The target is a GIY-YIG domain-containing protein from Bacteroidota: MAWTYILESEKLNKYYIGACHKKLNDRVLAHNSGKYGSQRFTSQTSDWKLILRLECEDYAHSIRLERKIKSMKSRKYIQNLLKYEDMRQRVIKQTRDI

The starting design is an 82-residue minibinder: MFDESEFDDDRFDDFVEELLAEEPGMLDILKAVVESPNEEGRRLFQRLIRRARARGIDPPDSVLLELFIMAAFDLYQRRKRQ

Predicted complex (target, then binder):
């Protein structure tokens, strides 16, 4: 079981997209605690909130999905993923087999 | 890390509004083609890509296609609420 996830920081007005194999809640806490080092993007603040999680078939799928969402480079695309289940299902299916 | 610096959502929105003013049913065709891909839809996407690039909207073709699909979903949902 693996996850592609999106965090939001209201303080930075930024999104972070990541992928994980296990324990998504522990991963979010680690981002907020700064345990990944001061030079990591997420270490700039401690107010990261999980706003979306997408269940993937395996870790490789979660990496492909993460890359696809990042490649859009569009805040509006992320906002519409939050609004529309059909968009979420479309991108999950698109990345399942490639 | 999410890099937001290259794509201009506002310029894309302006372009979509121009398309809708010129061809009001275009996004309905787009939505239908996503559900059942065909040659007409492929030609429409190629035309829209060329027009977007002429306006300086130049992400990779696959990104631009998904942005058009996003616009079609968003327009469809707005019409349903009316």
């Amino acid at each position: 079981m693996a996850w592609t996830y999106i965090l939001e920081s209201e303080k930075l007005n930024k999104y972070y997209i990541g992928a994980c194999h296990k324990k998504l809640n522990d991963r979010v806490l680690a981002h907020n605690s700064g345990k990944y080092g001061s030079q990591r993007f997420t270490s700039q603040t401690s107010d990261w909130k999980l706003i979306l999680r997408l269940e993937c078939e395996d870790y490789a799928h979660s990496i492909r999905l993460e890359r696809k969402i990042k490649s859009m480079k569009s805040r509006k695309y992320i906002q519409n993923l939050l609004k529309y289940e059909d968009m979420r299902q479309r991108v999950i299916k698109q990345t399942r087999d490639i | 890390m999410f890099d937001e610096s290259e794509f201009d959502d506002d310029r894309f929105d302006d372009f979509v509004e121009e398309l809708l003013a010129e061809e009001p049913g275009m996004l309905d065709i787009l939505k239908a083609v996503v559900e059942s891909p065909n040659e007409e839809g492929r030609r429409l996407f190629q035309r829209l890509i060329r027009r977007a690039r002429a306006r300086g909207i130049d992400p990779p073709d696959s990104v631009l296609l998904e942005l058009f699909i996003m616009a079609a979903f968003d327009l469809y949902q707005r019409r349903k609420r009316q």

The site centres on the target's helical residues from K68 to N80, with the K73–S74 loop among them, and extends to Y84, D86, M87, R90 and Q94. The binder meets it with its N-terminal loop, helix 1 and helix 4. All structures and outcomes here are computed predictions, with no experiment behind them.

Mutations are always in the binder, and each variant is compared with the baseline, the best design so far.

## Position 67

Problem: What does L to H at position 67, in helix 4, do?

Solution: The variant is inferior by the score. L67 rests against the target's M72, whereas the histidine variant cannot be placed reliably. A polar ring may be a poor partner for methionine.

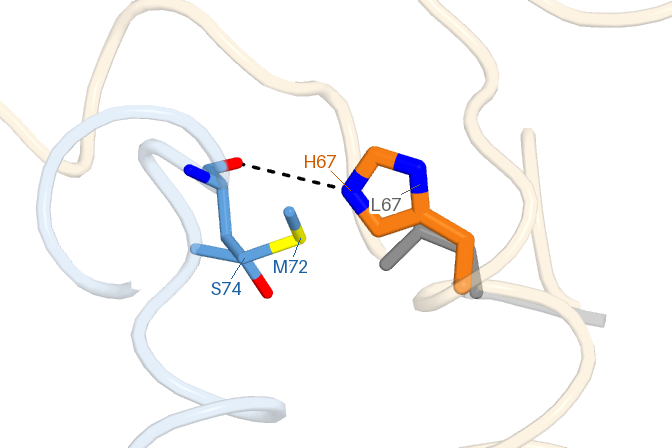
L to H at position 67 beside target M72 and S74, with the old side chain gray, the new one orange and target residues blue. Each close-up shows one of several predicted models, with close polar atoms joined by dashes; only those that persist from model to model count as bonds in the text.

## Position 69

Problem: Does I to L at position 69, also in helix 4, matter?

Solution: By the score, it is inferior. I69 lies against the target's R90; with leucine, the binding arrangement is uncertain. These residues are isomers, so side-chain shape probably matters.

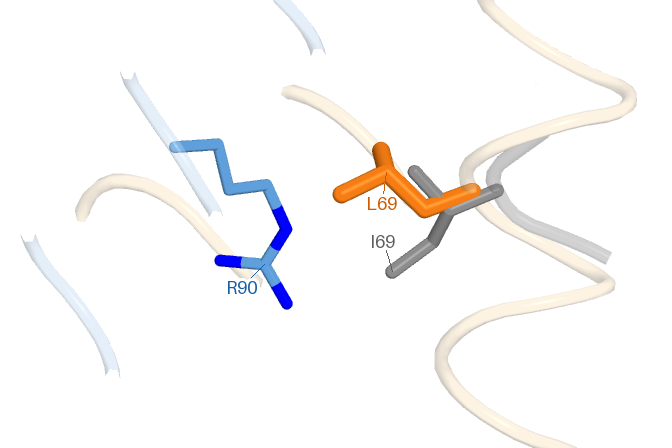
I to L at position 69, with target R90.

## Positions 4, 66 and 77

Problem: What follows from E to G at position 4 in the N-terminal loop, with E to D at position 66 and Q to H at position 77 in helix 4?

Solution: The variant is far superior by the score and becomes the baseline. G4 gives up salt bridges to the target's K14 and R75. The shorter D66 keeps glutamate's contacts with target M72, R90 and Q94 and adds a salt bridge to K68. H77 still touches target Y84 and now hydrogen-bonds to D86. The binder's F7 also gains a backbone hydrogen bond with target K73. The added polar pairings may help, but no single mutation can be credited.

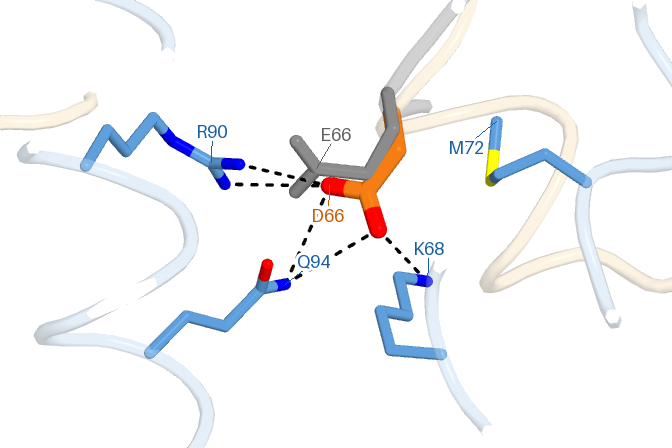
E to D at position 66, with target K68, M72, R90 and Q94.

## Positions 1, 67 and 74

Problem: How does M to N at position 1 fare alongside L to M at position 67 and D to R at position 74?

Solution: The combination proves inferior by the score. N1 reaches the target's Y16, I17 and K70, where M1 has no stable partner in the baseline. M67 extends beyond target M72 to S74 and Y77. In helix 4, R74 trades aspartate's hydrogen bond to target Y84 for contact with N80. That loss could outweigh the gains, though the effects cannot be separated.

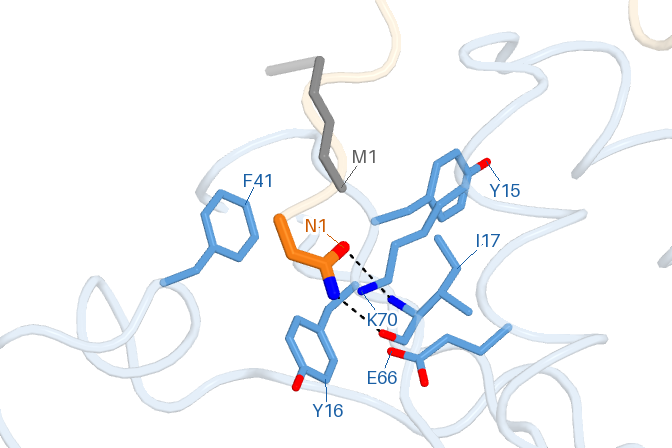
M to N at position 1, with the old binder overlaid on the new pose, near target Y15, Y16, I17, F41, E66 and K70.

## Position 71

Problem: What happens with A to Q at position 71, in helix 4?

Solution: This variant is superior by the score and is carried forward. Alanine has no lasting target contact, and glutamine only grazes the target's K76, so the contacts do little to explain the gain.

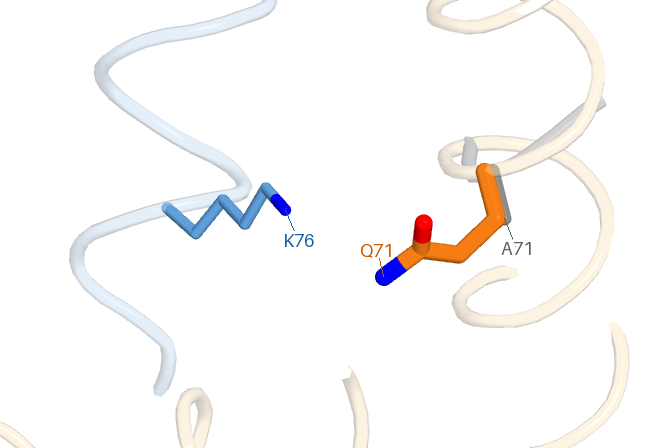
A to Q at position 71, with target K76.

## Position 73

Problem: How does F to W at position 73, in helix 4, compare?

Solution: Tryptophan is inferior by the score. F73 sits against the target's D86, M87 and R90. W73 leaves R90, reaches Y84 and hydrogen-bonds to D86, while the binder's H77 loses its own bond to D86. The larger ring may displace a useful neighbour.

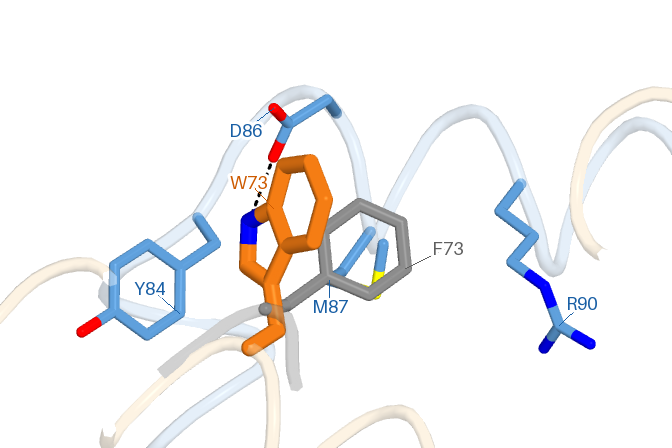
F to W at position 73, with target Y84, D86, M87 and R90.

## Positions 7, 70 and 71

Problem: What comes of combining F to L at position 7, M to S at position 70 and Q to L at position 71?

Solution: The result is far inferior by the score. In the baseline, loop residue F7 meets the target's K73 and S74, M70 in helix 4 spans target K76, Y77, N80 and M87, and Q71 brushes K76. The variant has no dependable placement, and the blame cannot be assigned to one mutation.

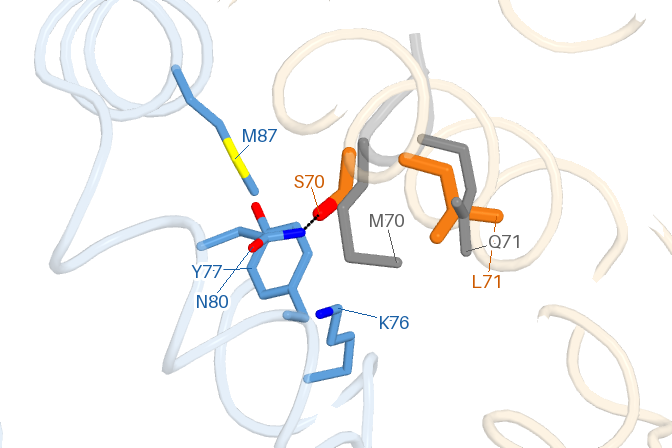
M to S at position 70 and Q to L at position 71, with target K76, Y77, N80 and M87.

## Position 73 with arginine

Problem: What about F to R at position 73?

Solution: By the score, arginine is far inferior, and its pose is uncertain. It might pair with the target's D86, but it also replaces a hydrophobic ring beside M87 and brings positive charge near R90.

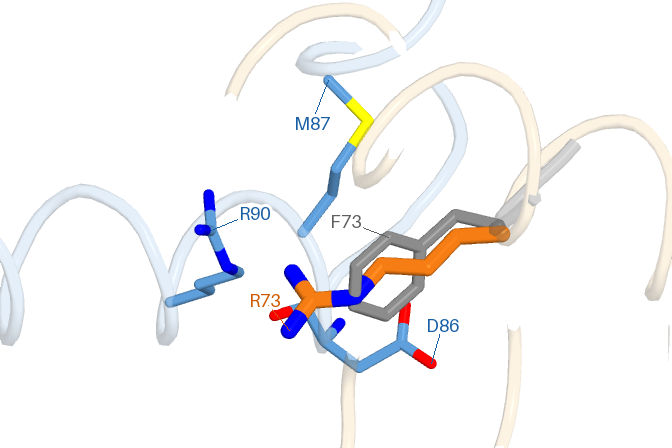
F to R at position 73, with the variant overlaid on the earlier pose, near target D86, M87 and R90.

## Position 63

Problem: What is the effect of V to A at position 63, in helix 4?

Solution: The variant is far inferior by the score. V63 helps cover the target's M72, and with alanine no convincing pose emerges. A lone methyl group is probably too small for that role.

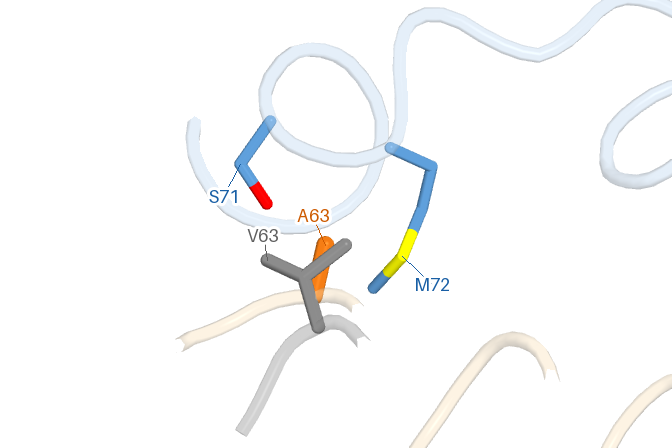
V to A at position 63, with target S71 and M72.

## Position 73 with glutamate

Problem: How does F to E at position 73 turn out?

Solution: Glutamate is far inferior by the score, with no reliable pose. It could complement the target's R90 but may repel D86. Since both charges fare badly, the patch around target M87 appears to favor a nonpolar ring.

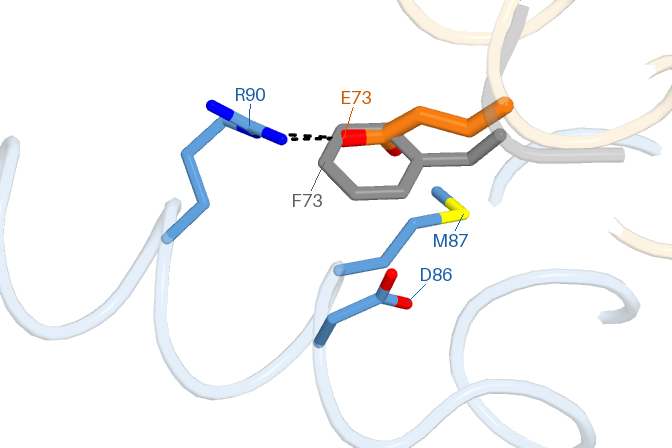
F to E at position 73, with target D86, M87 and R90.

## Position 67 with phenylalanine

Problem: Where does L to F at position 67 leave the design?

Solution: It ends up inferior by the score. F67 keeps leucine's contact with the target's M72 and adds S74, but the binder's D9 loses its packing against S74 and its hydrogen bond to the R75 backbone. Hydrophobicity alone seems insufficient; leucine may simply fit the space better.

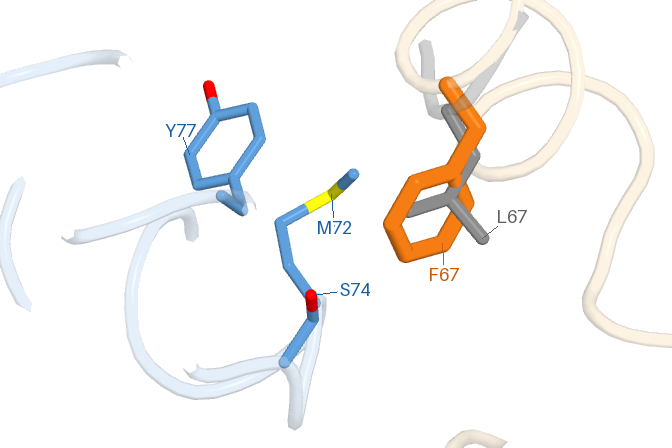
L to F at position 67, with target M72, S74 and Y77.

## Position 5

Problem: What does S to P at position 5, in the N-terminal loop, bring?

Solution: Proline is superior by the score and joins the baseline. Both residues only skim the target's K73. Nearby, the binder's D3 gains a backbone hydrogen bond to K73, and F2 exchanges target Y15 for K70. Proline restricts the backbone, so it may hold the loop in a useful shape.

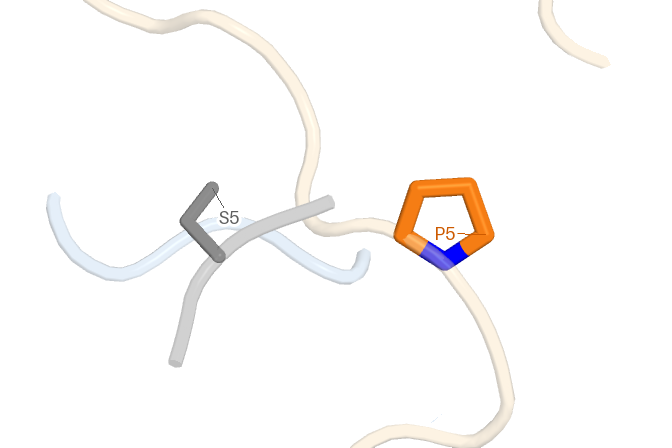
S to P at position 5, with the old binder overlaid on the new pose and no target residue near enough to draw.

## Position 70

Problem: What does M to S at position 70 do by itself?

Solution: The score is essentially unchanged, and M70 stays. Serine keeps contact with the target's Y77, loses K76 and M87, and hydrogen-bonds to N80, perhaps offsetting the lost packing. This suggests that serine alone does not explain the earlier result at positions 7, 70 and 71.

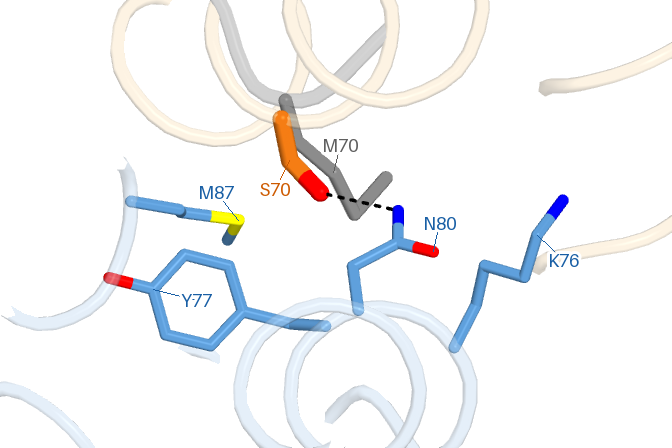
M to S at position 70, with target K76, Y77, N80 and M87.

## Position 69 with glutamine

Problem: How does I to Q at position 69 perform?

Solution: Glutamine comes out far inferior by the score. A hydrogen bond to the target's R90 replaces isoleucine's packing there, and the binder's H77 stops pressing against target D86. Taken with the leucine result, this suggests a need for both nonpolar surface and isoleucine's shape.

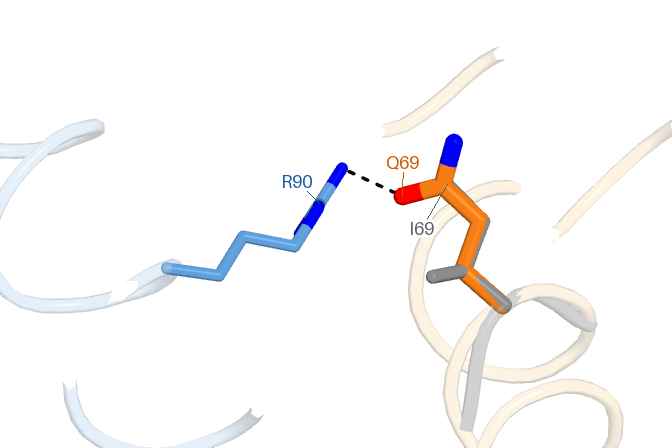
I to Q at position 69, with target R90.

## Position 33

Problem: Does V to A at position 33, in helix 2, make a difference?

Solution: The variant is level with the baseline by the score and is not kept. Neither residue makes sustained contact with the target, which may explain the tolerance.

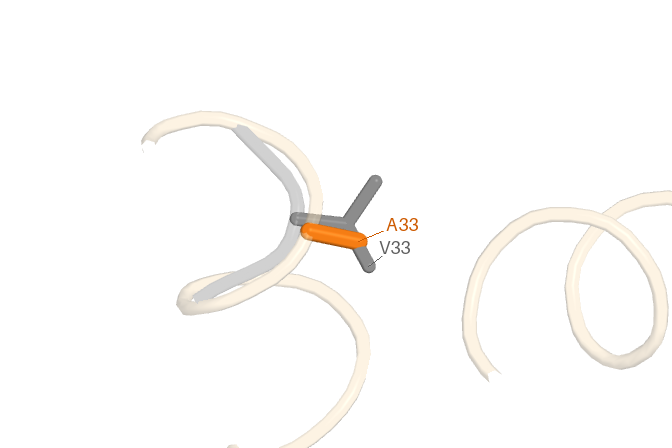
V to A at position 33, with no target residue near enough to draw.

## Position 9

Problem: What results from D to Y at position 9, in helix 1?

Solution: Tyrosine is far inferior by the score. D9 hydrogen-bonds to the target's S74 and the backbone of R75 and K76, as a small carboxylate capping a helix might. Y9 still touches S74 but bonds to the backbone of target M72 and K73 instead, and the binder's F7 loses its backbone bond with K73. The bulky ring probably disrupts this network.

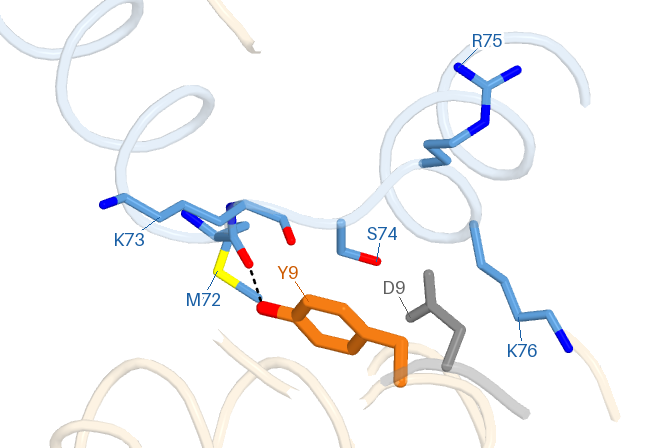
D to Y at position 9, with target M72, K73, S74, R75 and K76.

## What the predictions favor

The best design is far superior to the start by the score, and its predicted interface is confident. It carries E to G at position 4, S to P at position 5, E to D at position 66, A to Q at position 71 and Q to H at position 77.

Its sequence is: MFDGPEFDDDRFDDFVEELLAEEPGMLDILKAVVESPNEEGRRLFQRLIRRARARGIDPPDSVLLDLFIMQAFDLYHRRKRQ

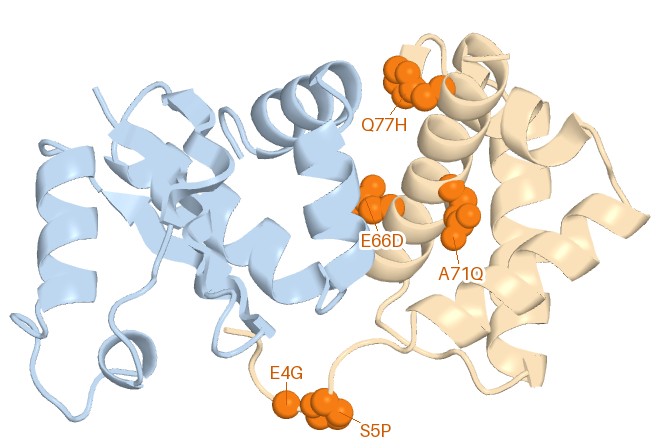
The final complex, with the target pale blue, the binder pale orange and side chains that differ from the start as orange spheres.

The predictions favor closely fitted hydrophobic side chains on helix 4: V63 and L67 against the target's M72, I69 against R90, and F73 across D86, M87 and R90. Position 70 accepts methionine or serine. Around them, binder D66 pairs with target K68 and R90, D74 bonds to Y84, and H77 bonds to D86, although none of these is tested alone.

Near the N-terminus, they favor D9 against the target's S74 to K76, with proline at position 5 in the loop that runs past target K73. Changes to avoid are shrinking position 63, histidine or phenylalanine at 67, leucine or glutamine at 69, charge or a larger ring at 73, and tyrosine at 9.